Side-chain swaps in a nanobody against a bacterial phosphoribosyltransferase domain-containing protein

The target is a bacterial phosphoribosyltransferase domain-containing protein: MGREPELPARFADRWEAGRLLAERVARLDLRAPVVLGLPRGGIPIARAIADRLAVPAEAFVARKIGVPGFPEFGIAAIAEGLDEVVLSPQAGALGFDAGQLAPLAVAERQELERRVAVYRGDRALPDMRGREVVIADDGLATGVTARAALRAVRRRAPSRLVFAAPACAPDSVADLIAGGVADDVVYLLAPDGFEAVGEWYDDFRQLSDADVVRLLSG

The starting binder is a nanobody, numbered sequentially along its chain: EVQVVESGGGLVQPGGSLRLSCAASGFPSSSDGYIYAWYRQAPGNQHERVAIIVNEDYTNYPDSVKGRFTISRDNAKNTGYLQMNSLKSEDTAVYYCARIRLNPRKNRFEFYWGQGTQVTVSS

Computed backbone of the complex, before any changes:
């Protein structure tokens, strides 16, 4: 549970939020960390952190699977490097298992593979074994995409795994910490009235694939 | 006051059928997006979801009941239904209806449970 320092009530855009968040990440005194952004919205955040820490930024693709009939409400996710579908705790309460969600994941797996190819081409992910790793996103709503990405990166044996996002649902921060999914969670705002990530930004327009590629080039 | 009441349980022979009803009352007049689900609990086991119906009539069933159980709803009557056909002894359980509401302010589903109705499949 973090304290709420004197910050703006809303961020102008992802770049402003990322710059402010990067200062908090820097306080962890990480040594040459690997910085990963969850596309698309997390890429400007990761860029800002990577710039502040003088390291490269890279994309790490995770995709949300929404509740049928309520696609905006994530119940599961997939991530590169992880074959299984990651379920939110609410998936279990509703009685869904990975087998029942697998058909919904097919199209998302195809889009995941497309994005990996577009954003990284033939480049490999950095070696993460024994490294400190930061995974960044523009927010944390239900947390299922973050959870999928964190689990996938954990299998690469980092020495420390940090999740960072400017605006977070308080319950989702608590869930990541309590479950030990990340070693640290860094955020700026965790308001009790959290409903959607975009409400905490004045400019929350969608990024294109071209925007992501440009930001990853530096 | 929100209430959910199941009915229709009972004793039936293997191969028989039962229809369970789930009457919901006290919910806001806006009935959009209401989910019904049926769960069962046999002695010594955890709850198992056996059917769910979501907006736009999406339905889902575990393999153990798929093809034998059918969930439906009548939104005008605020009632959900579970048709259970080709019943087997392993279907013996207390069956619970849940009316489920998505609460966007909390990013959570809210469950409103009935009291349960016994289904016994025995020769």
């Amino acid at each position: 549970m973090g304290r709420e320092p004197e910050l703006p009530a809303r961020f102008a855009d992802r770049w402003e939020a990322g710059r402010l968040l990067a200062e908090r990440v820097a306080r962890l005194d990480l040594r040459a960390p690997v910085v990963l952004g969850l596309p698309r919205g997390g890429i400007p955040i990761a860029r800002a952190i990577a710039d502040r820490l003088a390291v490269p930024a890279e994309a790490f693709v995770a995709r949300k699977i929404g509740v049928p009939g309520f696609p905006e409400f994530g119940i599961a996710a997939i991530a590169e490097g992880l074959d299984e579908v990651v379920l939110s705790p609410q998936a279990g309460a509703l009685g869904f298992d990975a087998g029942q969600l697998a058909p919904l994941a097919v199209a998302e797996r195809q889009e995941l593979e497309r994005r990996v190819a577009v954003y990284r081409g033939d480049r490999a992910l950095p070696d993460m074994r024994g490294r400190e790793v930061v995974i960044a996103d523009d927010g944390l709503a239900t947390g299922v995409t973050a959870r999928a990405a964190l689990r996938a990166v954990r299998r690469r044996a980092p020495s420390r795994l940090v999740f960072a996002a400017p605006a977070c649902a308080p319950d989702s921060v608590a869930d990541l910490i309590a479950g030990g999914v990340a070693d640290d969670v860094v955020y700026l705002l965790a308001p009790d009235g959290f409903e959607a990530v975009g409400e905490w930004y004045d400019d929350f327009r969608q990024l294109s694939d071209a925007d992501v590629v440009r930001l990853l080039s530096g | 006051e929100v209430q959910v009441v199941e009915s229709g349980g009972g004793l039936v022979q293997p191969g028989g059928s039962l229809r369970l009803s789930c009457a919901a009352s006290g919910f806001p007049s806006s009935s959009d997006g209401y989910i019904y689900a049926w769960y069962r609990q046999a002695p010594g086991n955890q709850h198992e979801r056996v059917a769910i119906i979501v907006n736009e009539d999406y339905t889902n069933y575990p393999d153990s009941v798929k093809g034998r159980f059918t969930i439906s709803r009548d939104n005008a009557k605020n009632t959900g239904y579970l048709q259970m056909n080709s019943l087997k002894s392993e279907d013996t359980a207390v069956y619970y209806c849940a009316r489920i509401r998505l609460n966007p302010r909390k990013n959570r589903f809210e469950f409103y449970w009935g009291q349960g109705t016994q289904v016994t499949v025995s020769s």

All structures and binding outcomes here are computed predictions, with no experimental measurements behind them.

Round 1 applies N60Y/I100Y to the starting design, the first template, and renders the binder far less sticky in the prediction. In the template, CDR2 Asn60 rests on target Phe96 and hydrogen-bonds to target Gln100, while CDR3 Ile100 lies against target Leu94. The variant cannot be placed reliably on the target, so its contacts cannot explain the loss. Neither swap is kept.

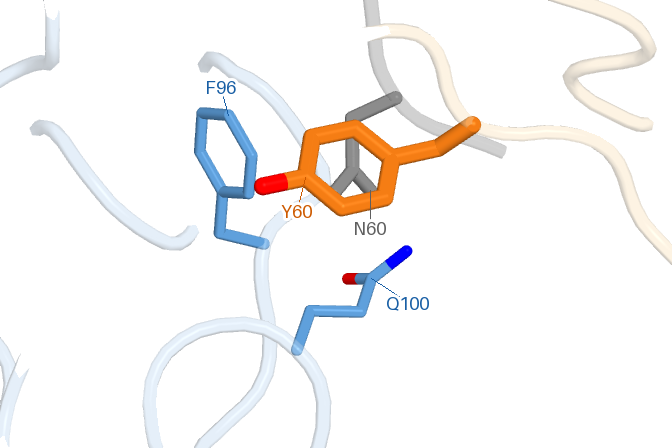
N60Y is shown with the old side chain in gray, the new one in orange, and target Phe96 and Gln100 in blue. Dashes in these pictures mark polar contacts in a single prediction; the discussion ignores those that don't recur across predictions.

Round 2 tries N60H, and its predicted affinity comes out behind the template's. Histidine replaces the amide that bonds to target Gln100 with a larger, polar ring. It may fit poorly beside target Phe96, but the modelled complex is too uncertain to show this. The template stands.

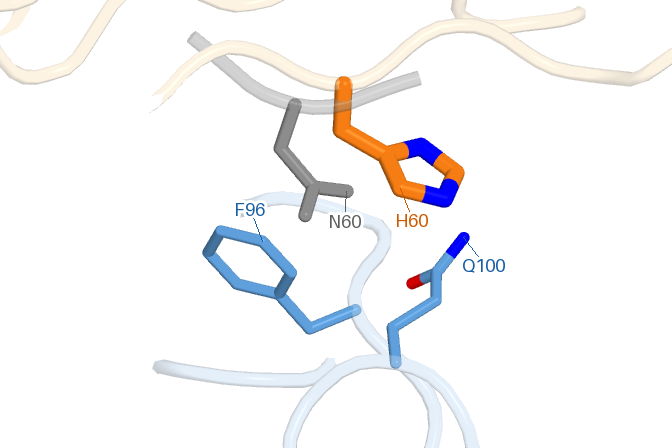
N60H is shown near target Phe96 and Gln100.

Round 3 tests N60Y alone, and predicted binding is improved. The binder's Tyr60 gives up the hydrogen bond to target Gln100 but spans target Pro68 and Phe96, while binder Tyr58 leaves Phe96. Aromatic rings stack well on both proline and phenylalanine, which may account for the gain. By comparison, the loss in round 1 points to I100Y, at least in that pairing. N60Y enters the template.

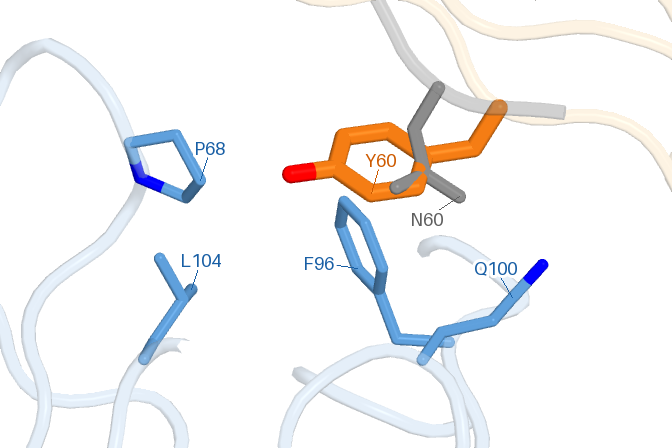
N60Y is shown among target Pro68, Phe96, Gln100 and Leu104.

In round 4, once N55S/R108K is in the sequence, affinity is expected to be lower. The binder's Asn55 only grazes target Gly69, and serine only grazes target Pro68. In CDR3, Lys108 keeps the arginine's salt bridge to target Asp171. The cost may lie elsewhere, since binder Val54 and Tyr60 lose target Phe70 and Pro68, respectively. Both swaps are dropped.

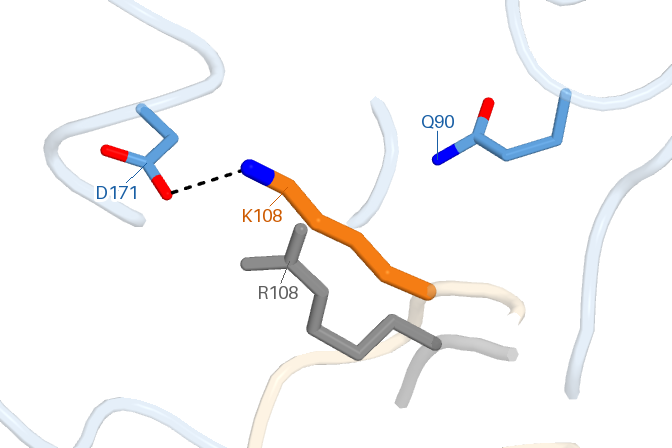
R108K is shown with target Gln90 and Asp171.

Round 5 introduces G33F/F111Y, which renders the modelled binder less sticky. In CDR1, Phe33 covers target Val67, Gly69 and Phe70, where glycine only skims Phe70. In CDR3, Tyr111 keeps target Leu94 but loses Ala93. The framework's Tyr39 and Arg49 also lose hydrogen bonds to the target backbone at Ala93 and Gly95, which may outweigh the added packing. The template is unchanged.

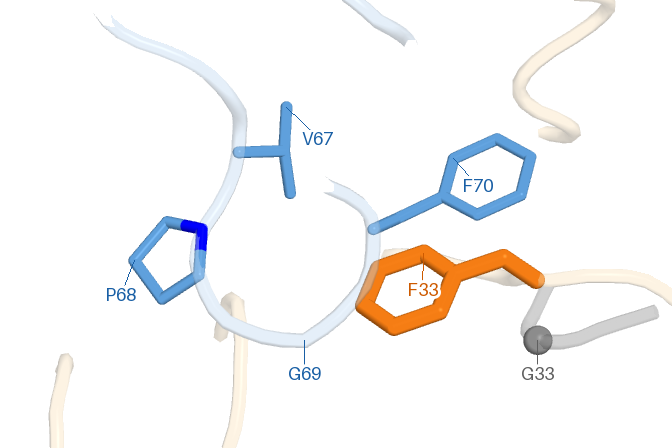
G33F is shown beside target Val67, Pro68, Gly69 and Phe70.

Round 6 makes N55S/Y60S, whose computed affinity comes out far behind the template's. No dependable bound arrangement emerges. Serine is probably too short to bridge target Pro68 and Phe96 as the binder's Tyr60 does, though its effect cannot be separated from that of N55S. Neither swap is carried forward.

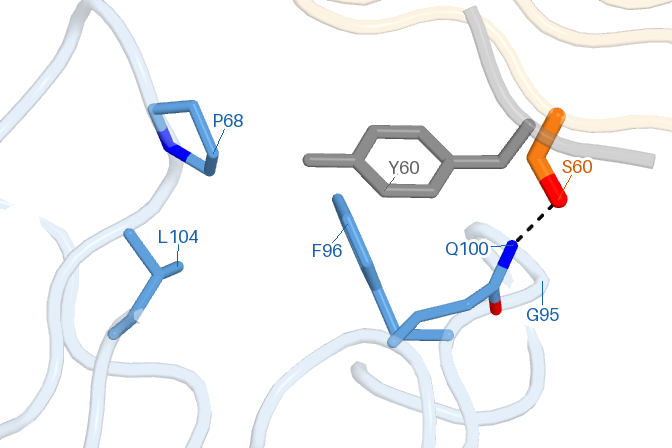
Y60S is shown with target Pro68, Gly95, Phe96, Gln100 and Leu104.

In round 7, predicted binding under V54I/Y60V is impaired. The binder's position 54 moves from target Phe70 to Pro68 as it becomes isoleucine, while Val60 leaves Pro68 and sits against target Phe96 and Gln100. Binder Tyr39 and Phe111 both lose target Ala93. The new side chains are hydrophobic, so shape seems to matter here as well. The template stays.

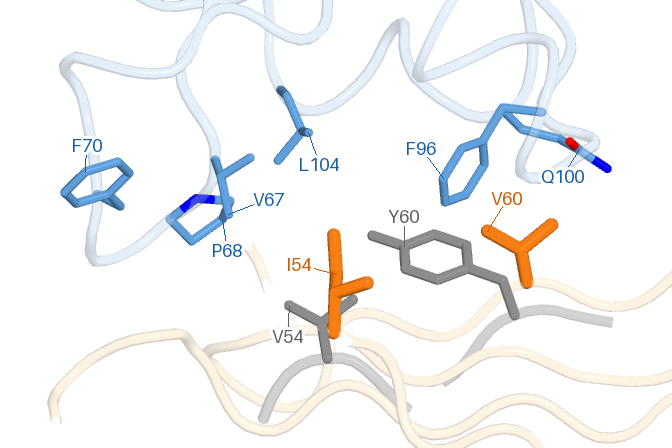
V54I/Y60V is shown among target Val67, Pro68, Phe70, Phe96, Gln100 and Leu104.

Round 8 puts V54Q/Y61H in the sequence, and affinity is predicted to be far lower. In the template, Val54 leans on target Phe70 and Tyr61 just brushes target Gln100. A polar glutamine may be costly beside that nonpolar ring, but with paired swaps and no trustworthy placement of the variant, this is conjecture. Both are discarded.

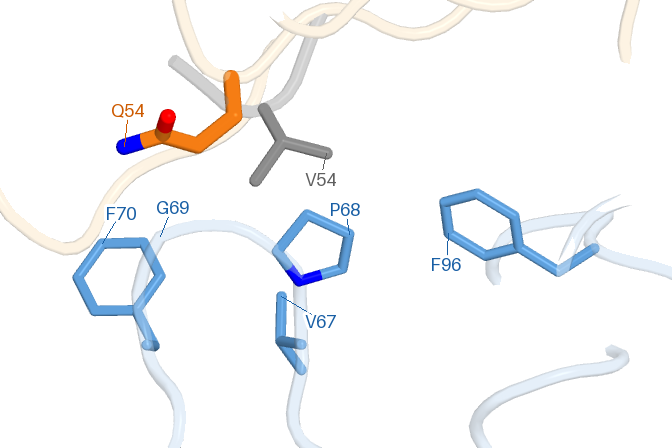
V54Q is shown with the variant laid onto the template's pose, near target Val67, Pro68, Gly69, Phe70 and Phe96.

Round 9 tries Y60L, which renders the binder far less sticky in the model. Its Leu60 touches target Phe96 and Gln100 but misses Pro68, which tyrosine reaches. Binder Val54 also loses target Phe70, and the backbone of binder Phe109 loses its hydrogen bond to target Gln90. This single swap suggests that hydrophobicity alone cannot replace tyrosine's length and flat ring. Tyr60 remains.

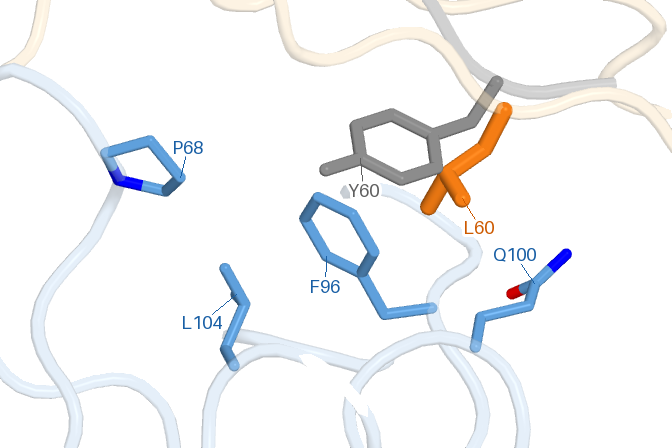
Y60L is shown with target Pro68, Phe96, Gln100 and Leu104.

Round 10 makes G33Y/E56S, and its predicted affinity comes out ahead of the template's. Where glycine hardly meets target Phe70, the binder's Tyr33 lies against both Phe70 and Phe73. Binder position 56 has no lasting contact before or after, although it sheds a negative charge. Aromatic packing is the visible explanation, but the charge could matter too, and neither swap is isolated. Both join the template.

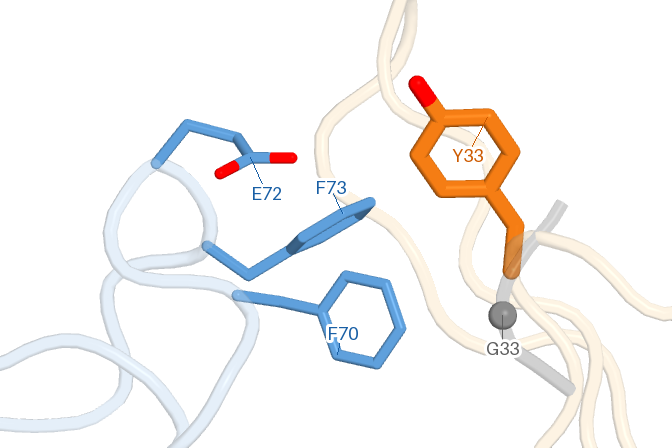
G33Y is shown with the old binder laid onto the new pose, beside target Phe70, Glu72 and Phe73.

In round 11, modelled binding under F109V is improved. The binder's Phe109, in CDR3, touches target Val67, Phe73, Ile75, Gln90 and Leu94, and valine keeps only Phe73, Gln90 and Leu94. Around it, binder Asn55 gains a hydrogen bond to the backbone of target Gly69, binder Val54 shifts from target Phe70 to Gly69, and binder Pro104 meets Phe70. Binder Tyr33 loses target Phe73. The smaller side chain may let the neighboring loops settle more favorably. F109V joins the template.

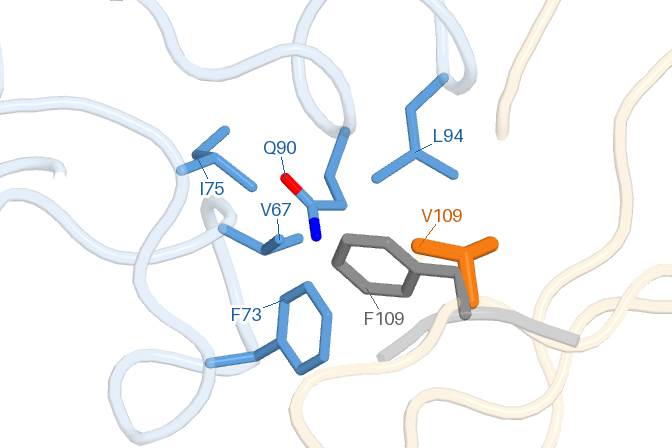
F109V is shown among target Val67, Phe73, Ile75, Gln90 and Leu94.

In round 12, once Y33H/V54F is in place, expected affinity is far lower. The binder's Tyr33 now has no persistent contact, whereas His33 reaches target Phe70. Binder Phe54 keeps target Val67 and trades Gly69 for Pro68 and Phe96. Binder Ile52 loses that same Phe96, and binder Tyr39 and Asn55 lose their hydrogen bonds to the target backbone, which suggests crowding. The pair is dropped.

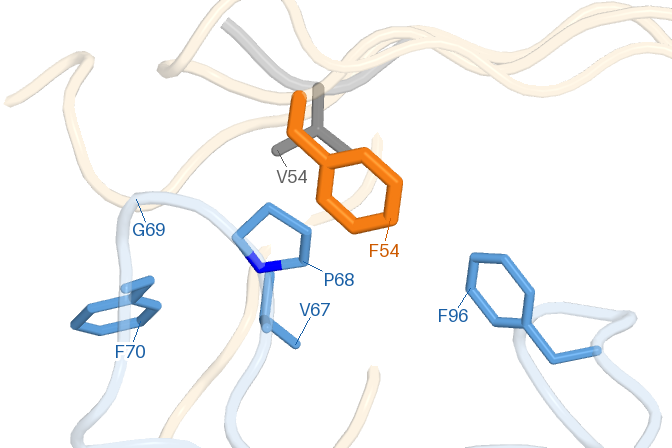
V54F is shown with target Val67, Pro68, Gly69, Phe70 and Phe96.

Round 13 tests V54F alone, which is predicted to render the binder less sticky. The ring touches target Val67 and Phe96 instead of Val67 and Gly69. Binder Tyr33 and Ser56 gain hydrogen bonds to the backbone of target Pro68, but framework Tyr39 and Arg49 lose theirs to target Ala93 and Gly95. Extra bulk here seems to pull the framework from its anchors, and Val54 stays.

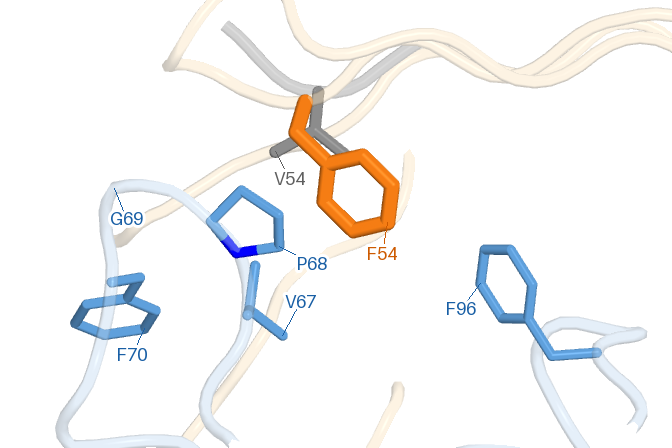
V54F on its own is shown beside target Val67, Pro68, Gly69, Phe70 and Phe96.

Round 14 tries Y58W, whose computed affinity comes out behind the template's. In CDR2, Tyr58 lies over target Pro68 and Gly69, while tryptophan keeps Pro68 and exchanges Gly69 for target Leu104. Binder Val54 also loses Gly69, and binder Tyr60 loses Pro68. The wider ring may disturb how its neighbors fit this target loop. The template keeps Tyr58.

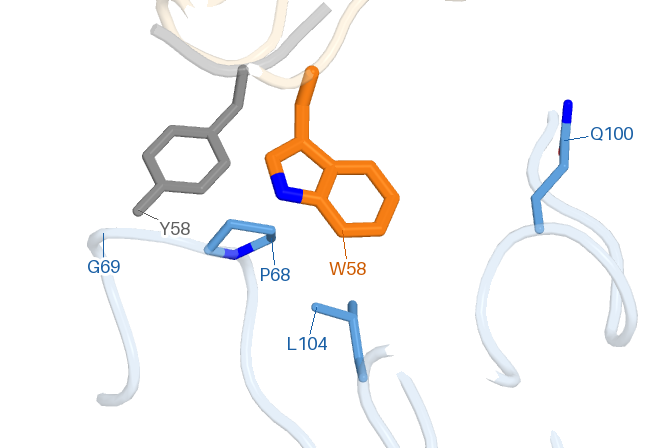
Y58W is shown with target Pro68, Gly69, Gln100 and Leu104.

In round 15, predicted binding under Y33H is roughly preserved. Neither ring at this CDR1 position holds a stable contact with the target, which fits the neutral result. The large loss in round 12 therefore probably stems from V54F, made worse by the combination. The template keeps Tyr33.

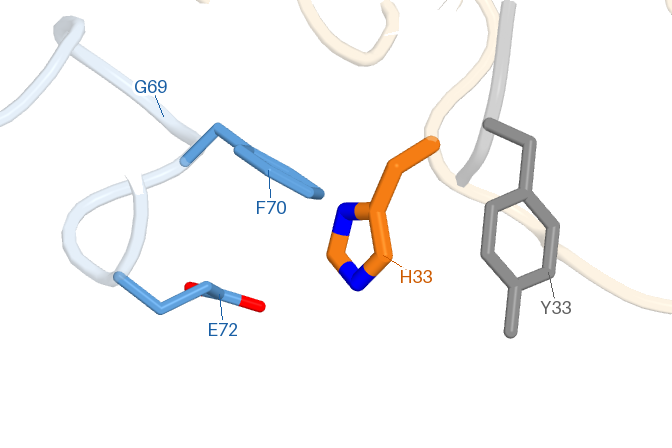
Y33H is shown near target Gly69, Phe70 and Glu72.

In round 16, once Y60F/F111D is in the sequence, affinity is predicted to be far lower. Lacking the hydroxyl, the binder's Phe60 keeps target Phe96 and Gln100 but loses Pro68. Binder Asp111 makes no lasting contact where phenylalanine rests on target Ala93, and binder Tyr39 and Asn55 lose their bonds to the target backbone. A charge beside a nonpolar patch could be costly, as could the missing hydroxyl. Neither swap is kept.

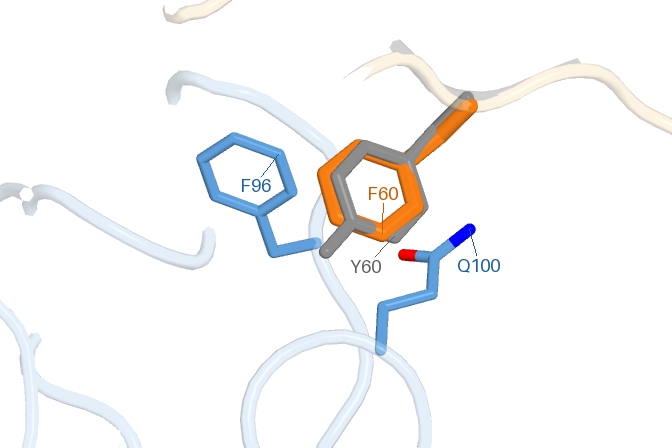
Y60F is shown with the old binder laid onto the new pose, beside target Phe96 and Gln100.

Round 17 introduces Y61K, which renders the modelled binder less sticky. The binder's Tyr61 hydrogen-bonds through its backbone to target Gln100, whereas Lys61 finds no regular partner. Lysine has the same backbone groups, so the effect is probably indirect, perhaps a shift of CDR2, since binder Val54 and Asn55 also lose target Gly69. The swap is dropped.

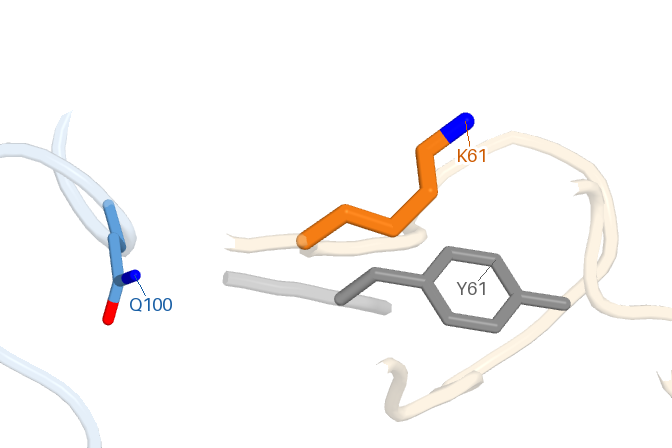
Y61K is shown with target Gln100.

The best design overall is the template from round 11, carrying G33Y/E56S/N60Y/F109V. Its predicted binding is far better than that of the start, and confidence in its modelled interface is moderate.

Its sequence is: EVQVVESGGGLVQPGGSLRLSCAASGFPSSSDYYIYAWYRQAPGNQHERVAIIVNSDYTYYPDSVKGRFTISRDNAKNTGYLQMNSLKSEDTAVYYCARIRLNPRKNRVEFYWGQGTQVTVSS

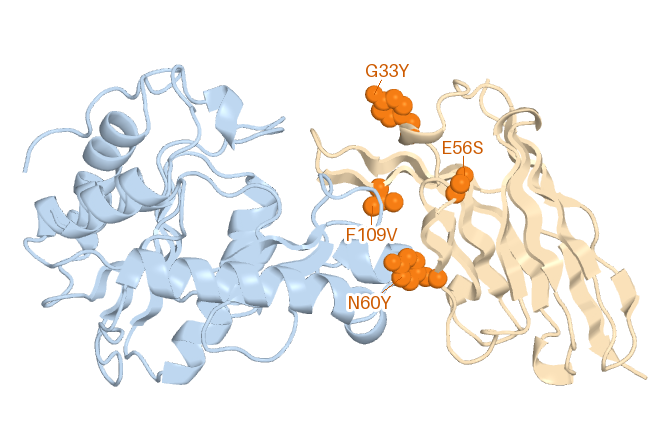
The whole final complex is shown with the target in pale blue, the binder in pale orange, and the G33Y/E56S/N60Y/F109V side chains as orange spheres.

The predictions favor a binder that covers the target's largely nonpolar loop from Val67 to Phe73 and the stretch from Gln90 to Gln100. In CDR2, they favor tyrosine at 60, bridging target Pro68 and Phe96, along with a compact valine at 54 and tyrosines at 58 and 61. In CDR3, they prefer valine to phenylalanine at 109. The favored design also keeps nonpolar Ile100 and Phe111 against target Leu94 and Ala93, and its Leu102 and Pro104 against target Phe70 and Phe73. Binder position 33 accepts either tyrosine or histidine.

Polar contacts surround this packing. Binder Tyr39, Arg49 and Asn55 hydrogen-bond to the target backbone, and binder Arg105 pairs with target Glu195 and Glu199, although no single swap tests these residues. The predictions disfavor larger rings at binder positions 54 and 58, leucine or histidine at 60, lysine at 61 and probably tyrosine at 100. Added contacts count for little in these models when they come at the expense of the hydrogen bonds to the target backbone.